Mutating a minibinder against a bacterial DUF2442 protein

The target was a DUF2442 domain-containing protein from bacteria.

Target sequence: MNIIKRVKPLPNFQIELTYSDGEAILVDFKPVIAQGGVFSRLSDPDLFNQVKAGGDGRYIEWPNGVDFCADALRRQAEQKV

Starting binder sequence: QKHRSERIERVFEALLKLAKEGIFSRTFLKEKFEENGLSLSREEIDVLVEALVKVYFDGLSDEEIMEFLVEKLQ

Structure prediction before any mutation:
């Protein structure tokens, strides 16, 4: 079970996630934003930068209600080319 | 062997379609299931995110996924 300890928004719609075991990953959210729909408002940097850990580190979330699962974010980063 | 409600069958079919998209957001899943006429509690959405992860990353068979859904949602 993956627990997020720190969420650090970065320029160009990237987020650094530090997990409880000390490993950090960098996630690029531009592809997600490009899908539109519920994700389109994340293209506003003021909203994007308000991301935080939710559910005691089980997901990340934005004030508009969008969220992403901590396990999936880590597994997707591990399966990249 | 396990009894499967019509609701669980519809959830299963929708889950398999959504797994192809690779999007693991509770908000996204809730909207997509509601578009298919399926109203799900917060707890049920959490179960479905776990199922989606199993389908996408672990490669579970259709029967394994269905058994998981029956046990957790029925």
């Amino acid at each position: 079970m993956n627990i997020i300890k720190r969420v650090k928004p970065l320029p160009n719609f990237q987020i650094e996630l530090t997990y409880s075991d000390g490993e950090a990953i960098l996630v690029d959210f531009k592809p997600v934003i490009a899908q539109g729909g519920v994700f389109s408002r994340l293209s506003d940097p003021d909203l994007f930068n308000q991301v935080k850990a939710g559910g005691d580190g089980r997901y990340i979330e934005w004030p508009n209600g969008v969220d992403f699962c901590a396990d999936a974010l880590r597994r997707q980063a591990e399966q990249k080319v | 062997q396990k009894h499967r409600s019509e609701r669980i069958e519809r959830v299963f079919e929708a889950l398999l379609k959504l797994a192809k998209e690779g999007i693991f957001s509770r908000t996204f899943l809730k909207e997509k299931f509601e578009e298919n006429g399926l109203s799900l509690s917060r707890e049920e959405i959490d179960v479905l995110v776990e199922a989606l992860v199993k389908v996408y990353f672990d490669g579970l068979s259709d029967e394994e996924i269905m058994e998981f859904l029956v046990e957790k949602l029925q």

All structures and outcomes described here are computed predictions, and none was measured.

The first step changed the binder's Phe24 and Phe28 to Met, and the variant ranked far worse than the starting design. Phe24, in a loop, had rested against the target's Ala72 and Gln76 and made a backbone-to-backbone hydrogen bond with Cys69. Phe28, in helix 2, had touched the target's Phe39. The variant could not be placed reliably on the target. Flexible methionines may be poor substitutes for flat, rigid rings, though the two mutations could not be judged separately.

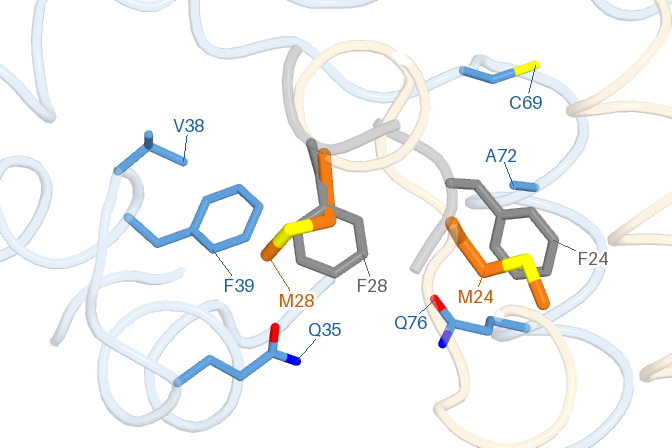
Phe24 and Phe28 to Met near the target's Phe39, Cys69, Ala72 and Gln76, with old side chains gray, new ones orange and target residues blue. These views use one predicted model apiece and draw its polar contacts as dashes; the text counts only contacts that most of the models share.

Next came Thr27 to Ala with Leu60 to Lys, which came out ahead in the prediction. Thr27, in helix 2, had hydrogen bonded to the backbone of the target's Gly65, whereas Ala27 bonded through its own backbone to the target's Asp67. Alanine suits helices and may have helped this one settle against the aspartate. Loop position 60 had no lasting target contact with either residue, but could have contributed indirectly. This variant became the parent, the best design so far and the base for further mutations.

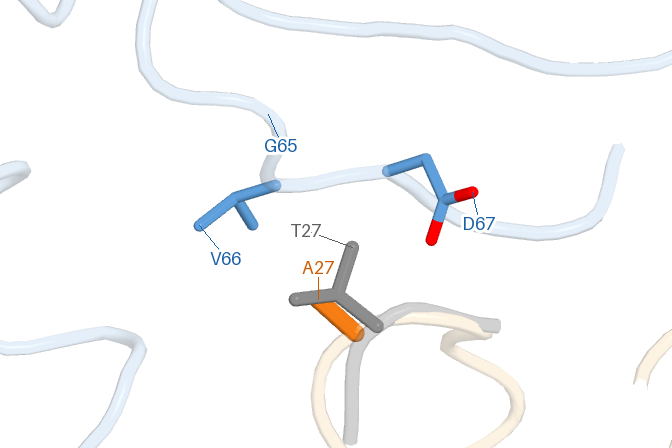
Thr27 to Ala beside the target's Gly65, Val66 and Asp67.

Changing Phe28 to Leu and Phe57 to Asp left the design far behind the parent. Phe57, in helix 3, had lain along the target's helical residues Ala72, Arg75, Gln76 and Gln79, while Phe28 had met its Phe39. No dependable binding arrangement emerged. A short, charged aspartate probably could not cover the surface that a ring had, even with an arginine nearby.

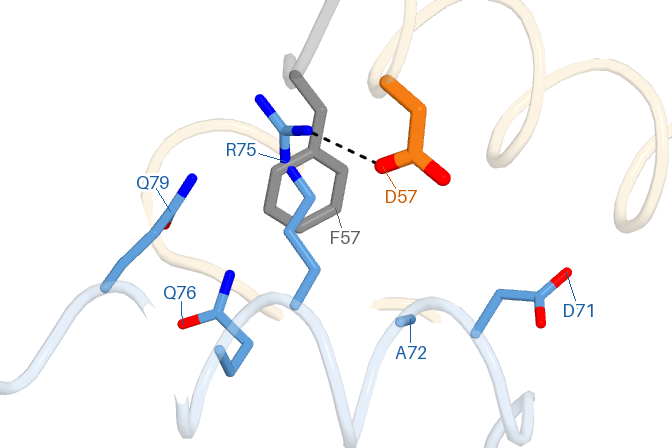
Phe57 to Asp with the target's Ala72, Arg75, Gln76 and Gln79.

On its own, Arg26 to Thr ranked far worse. From helix 2, the arginine had leaned on the target's Tyr59 and Asp67, engaging the latter through both a salt bridge and a backbone hydrogen bond. Threonine offered only hydrogen bonding to Asp67. The binder's Ser25 also lost a hydrogen bond to that aspartate, although Ala27 gained contact with the target's Val66. A small, neutral side chain apparently could not replace arginine's reach and positive charge.

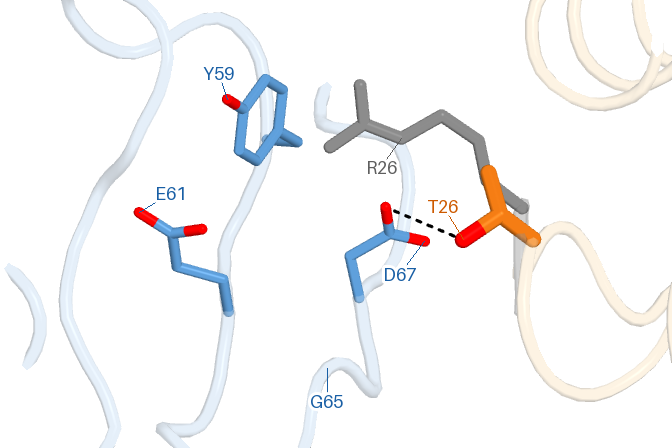
Arg26 to Thr near the target's Tyr59, Glu61, Gly65 and Asp67.

The following step combined Ala27 to Ile with Phe28 to Leu and came out behind. Ile27 kept the backbone hydrogen bond to the target's Asp67 and reached Gly65, while Leu28 touched the target's Val38 as well as Phe39. The binder's Ile23, however, lost contact with Phe39, so the new shapes may have disturbed the local fit. Because Leu28 still allowed a modelled complex here, Asp57 looked the likelier source of trouble in their earlier pairing.

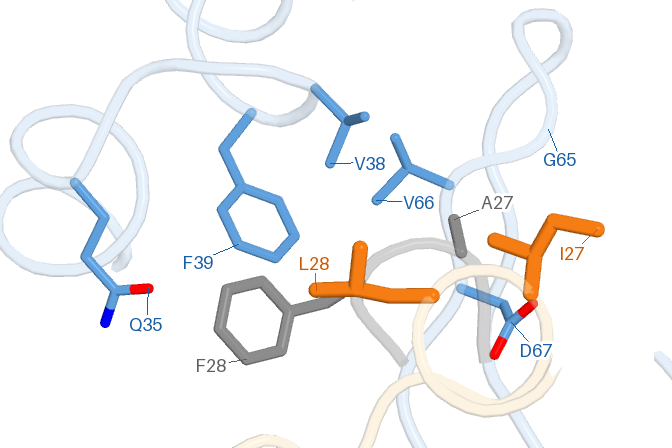
Ala27 to Ile and Phe28 to Leu with the target's Val38, Phe39, Gly65 and Asp67.

With Phe24 to His and Phe57 to Ile, the design ranked much worse than the parent. Both phenylalanines had contacted the target's Ala72 and Gln76, and without them the binder's position was uncertain. Histidine is smaller and more polar, and isoleucine is branched and shorter, so either could have fitted the target's helix less well.

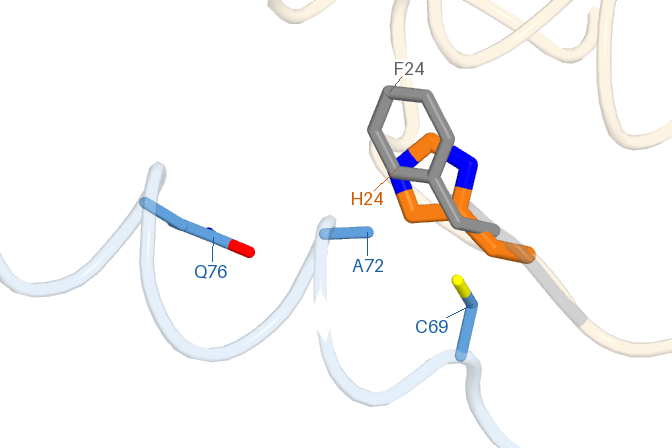
Phe24 to His beside the target's Cys69, Ala72 and Gln76.

A single mutation in helix 1, Glu21 to Tyr, came out ahead in the prediction. The glutamate had only grazed the target's Gln35, whereas the tyrosine settled against it. A broad aromatic ring plausibly gave the glutamine more surface to rest on than a flexible, charged side chain had. Tyr21 joined Ala27 and Lys60 in the parent.

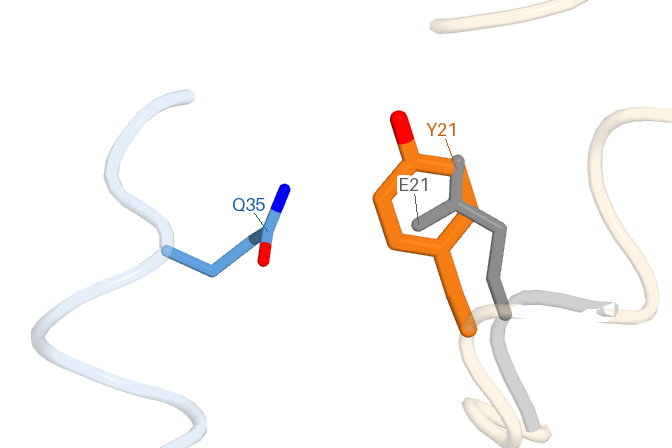
Glu21 to Tyr next to the target's Gln35.

Phe24 to Tyr together with Arg26 to Gln ranked far worse. The prediction gave no trustworthy complex, so the new contacts were unknown. Tyrosine added a hydroxyl to the ring that had sat against the target's Ala72 and Gln76, and glutamine removed the charge that had paired with its Asp67. Losing Arg26 had already been costly on its own, so this step said little about Tyr24.

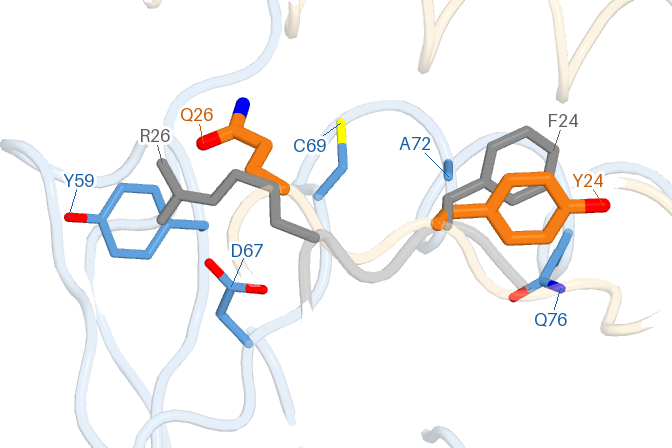
Phe24 to Tyr and Arg26 to Gln with the target's Tyr59, Asp67, Cys69, Ala72 and Gln76.

The next pair, Phe24 to Asn and Glu31 to Met, fell far behind, with no clear placement on the target. Glu31, in helix 2, had touched the target's Gly37 and Val38 and hydrogen bonded to the Val38 backbone. Methionine is poorly suited to such a bond, and asparagine lacks the ring that had covered the target's Ala72 and Gln76. Either loss might have mattered.

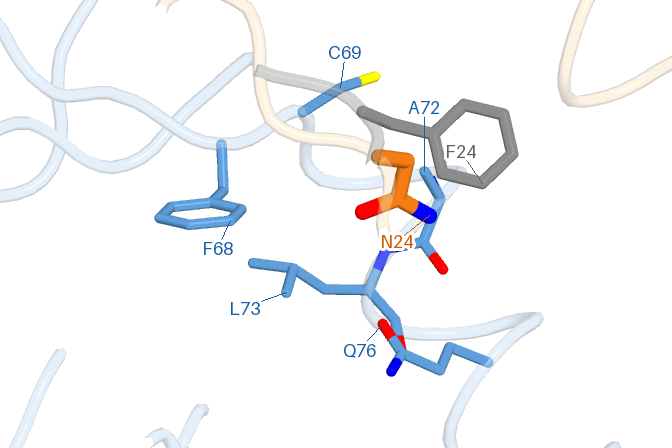
Phe24 to Asn among the target's Phe68, Cys69, Ala72, Leu73 and Gln76.

Mutating Tyr21 to Asn and Ser25 to Asp produced a far worse ranking. Ser25, in the loop before helix 2, had nestled against the target's Phe39 and Phe68 while hydrogen bonding to the backbone and side chain of Asp67. The variant had no reliable modelled complex, but an aspartate there would probably have repelled Asp67 and been difficult to bury beside aromatic rings. The binder also gave up the ring that had met the target's Gln35.

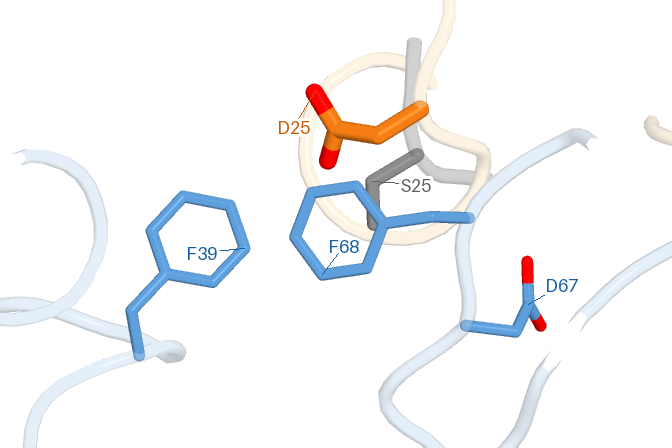
Ser25 to Asp near the target's Phe39, Asp67 and Phe68.

Arg26 to Thr was then tried on the parent carrying Tyr21, and again it came out far behind. Thr26 touched the target's Asp67 and hydrogen bonded to it through backbone and side chain, but lacked the arginine's salt bridge and its contact with the target's Tyr59. The binder's Arg42 formed its own salt bridge to Asp67 without rescuing the design. Meanwhile, Tyr21 lost contact with the target's Gln35, and Ala27 and Glu31 lost their hydrogen bonds to its Asp67 and Val38, respectively. Arg26 seemed to help align the wider interface.

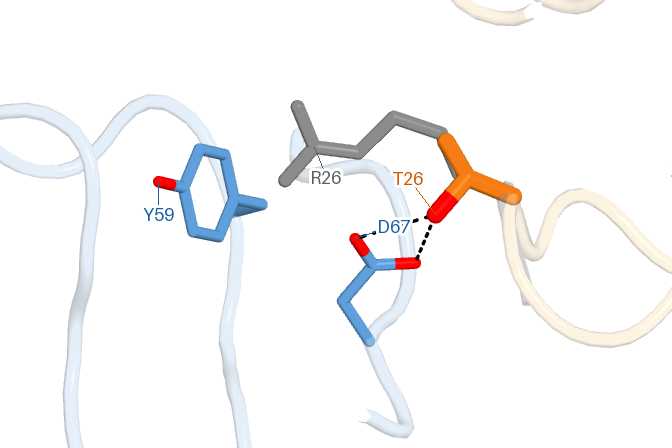
Arg26 to Thr with the target's Tyr59 and Asp67.

Leu52 to Met in helix 3, paired with Ile65 to Val in helix 4, ranked better. Neither position had a persistent contact with the target before or after, so the contacts did not explain the gain. A change in the binder's internal packing was one possibility. Both mutations were carried forward.

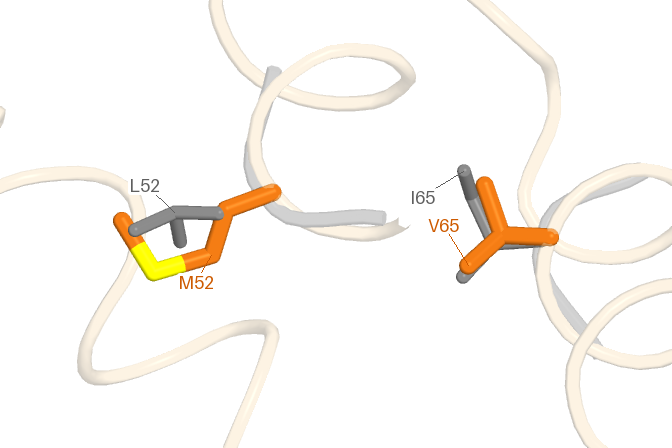
Leu52 to Met and Ile65 to Val, with no target residue close enough to be drawn.

The variant with Arg26 to Asn and Phe57 to Asp came out far behind this new parent and could not be positioned with confidence. It lacked both the positive charge facing the target's Asp67 and the ring lying along its helix from Ala72 to Gln79. The result agreed with earlier steps that had shortened these side chains.

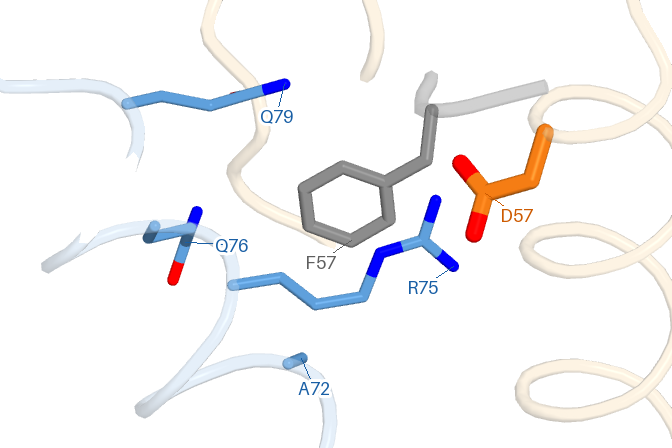
Phe57 to Asp, laid onto the earlier design's pose, with the target's Ala72, Arg75, Gln76 and Gln79.

Phe24 to His and Phe57 to Ile came up again, and the pair once more ranked far worse. As before, no convincing complex was predicted. The addition of Tyr21, Met52 and Val65 to the binder had evidently not made up for replacing both phenylalanines at the target's Ala72 and Gln76.

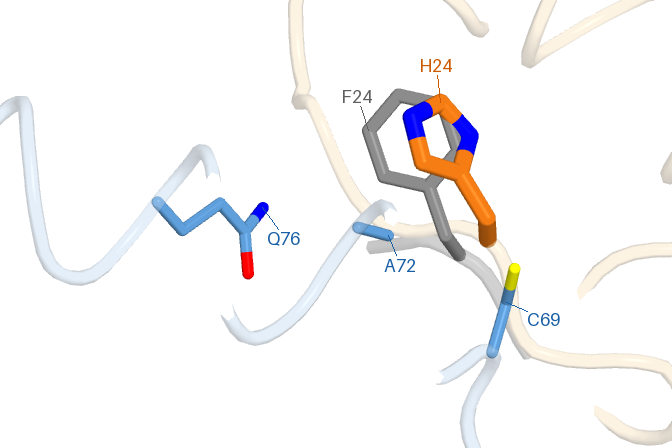
Phe24 to His with the target's Cys69, Ala72 and Gln76.

Another step changed Ser25 to Thr and Phe28 to Trp, putting the design far behind in the prediction. Both original residues had touched the target's Phe39, and the serine had also hydrogen bonded to its Asp67. The replacements kept a hydroxyl and an aromatic ring, yet the binder found no settled position. Both are bulkier, which suggested crowding around Phe39 by one or both.

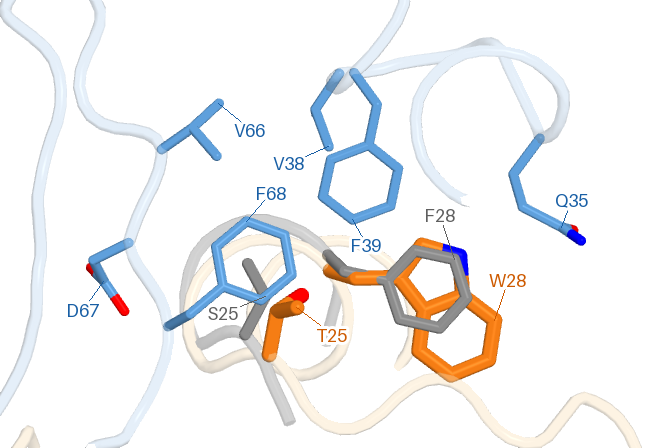
Ser25 to Thr and Phe28 to Trp near the target's Val38, Phe39, Asp67 and Phe68.

Tyr21 to Asn with Glu31 to Gln ranked worse. Asn21 made no stable contact in place of the tyrosine's with the target's Gln35, and the binder's Ile23 lost touch with that residue too. Gln31 still met the target's Val38, but without the hydrogen bond to its backbone or the contact with Gly37. New contacts from the binder's Phe28 to Val38 and from its Val49 to the target's Cys69 did not compensate. This milder setback suggested that Asp25 had driven the larger one when it accompanied Asn21.

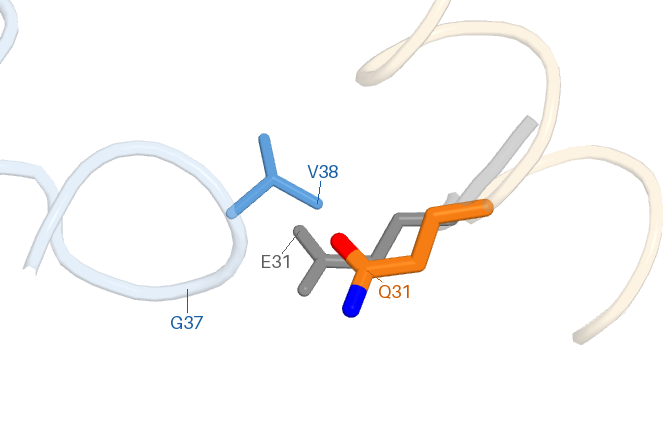
Glu31 to Gln beside the target's Gly37 and Val38.

In helix 3, Asp46 to Ala and Phe57 to His together came out far behind, leaving the binding geometry unresolved. Asp46 had only brushed the target's Tyr59, whereas Phe57 had spread across its Ala72, Arg75, Gln76 and Gln79. The smaller, more polar ring at position 57 was therefore the likelier cause, although it was not tested alone.

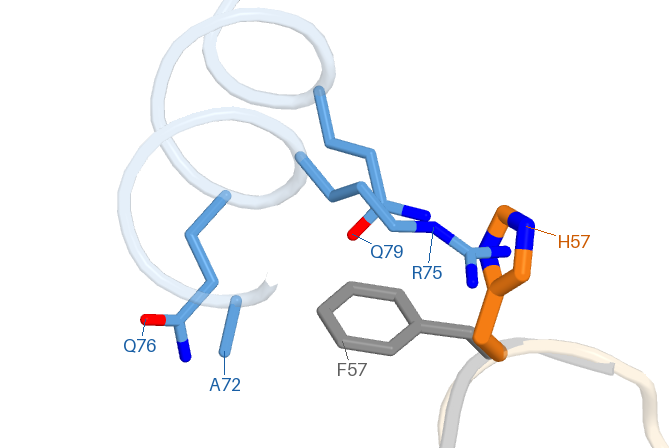
Phe57 to His, laid onto the earlier design's pose, with the target's Ala72, Arg75, Gln76 and Gln79.

Changing Phe33 to Tyr and Val53 to Met gave a design that ranked better than the parent. Val53, in helix 3, had been only in marginal contact with the target's Arg75, while the longer methionine lay against its Ala72. The binder's Val49 also gained contact with the target's Cys69. Position 33, in helix 2, had no consistent target contact in either form. A closer fit of helix 3 could explain the gain, though an indirect effect of Tyr33 remained possible. Both mutations were kept.

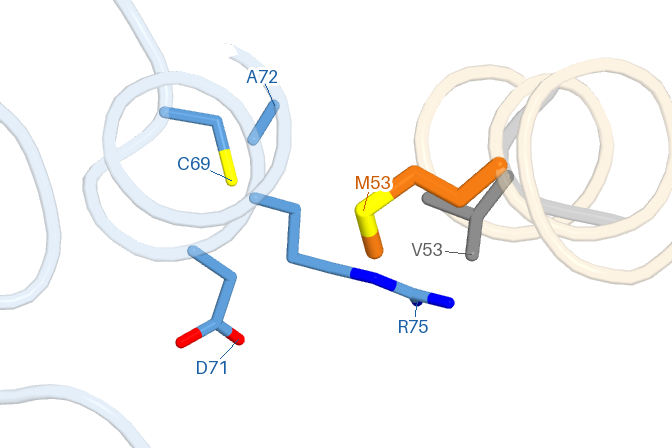
Val53 to Met near the target's Cys69, Asp71, Ala72 and Arg75.

That variant was the best overall. It carried Glu21 to Tyr, Thr27 to Ala, Phe33 to Tyr, Leu52 to Met, Val53 to Met, Leu60 to Lys and Ile65 to Val. It ranked far better than the starting design, and its interface was predicted with confidence.

Final binder sequence: QKHRSERIERVFEALLKLAKYGIFSRAFLKEKYEENGLSLSREEIDVLVEAMMKVYFDGKSDEEVMEFLVEKLQ

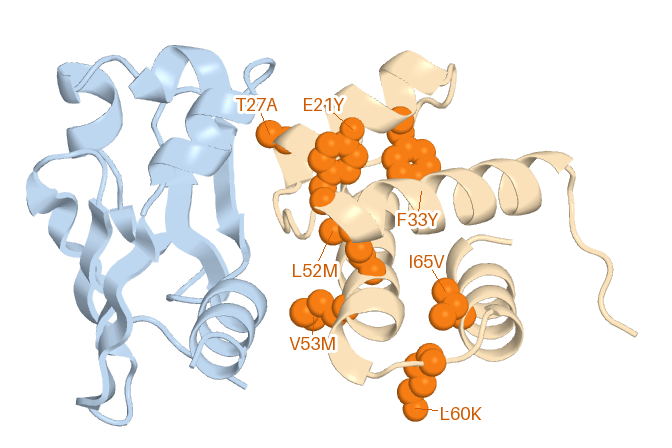
The whole final complex, with the target pale blue, the binder pale orange and side chains that differ from the start shown as orange spheres.

Against this target, the predictions favored an interface centred on binder residues 22 to 28. Gly22 and Phe24 supplied backbone hydrogen bonds to the target's Gln76 and Cys69, and Ile23 and Phe28 gave its Phe39 hydrophobic partners. The target's Asp67 was best served by a small serine at 25, a long, positive arginine at 26 and the backbone of Ala27. Along the target's helix, the preferred design placed phenylalanines at 24 and 57, a methionine at 53 against Ala72, and an aspartate at 58 in a salt bridge with Arg75. It also offered Tyr21 to the target's Gln35 and Glu31 to the backbone of its Val38.

The clearest evidence, from single mutations, favored tyrosine over glutamate at 21 and arginine over threonine at 26. Paired mutations argued less directly against replacing the phenylalanines at 24, 28 and 57, adding bulk or negative charge at 25, or giving up the hydrogen bond at 31. The predicted gains came from keeping Phe24, Ser25, Arg26, Phe28 and Phe57 intact while adjusting the residues around them and away from the interface.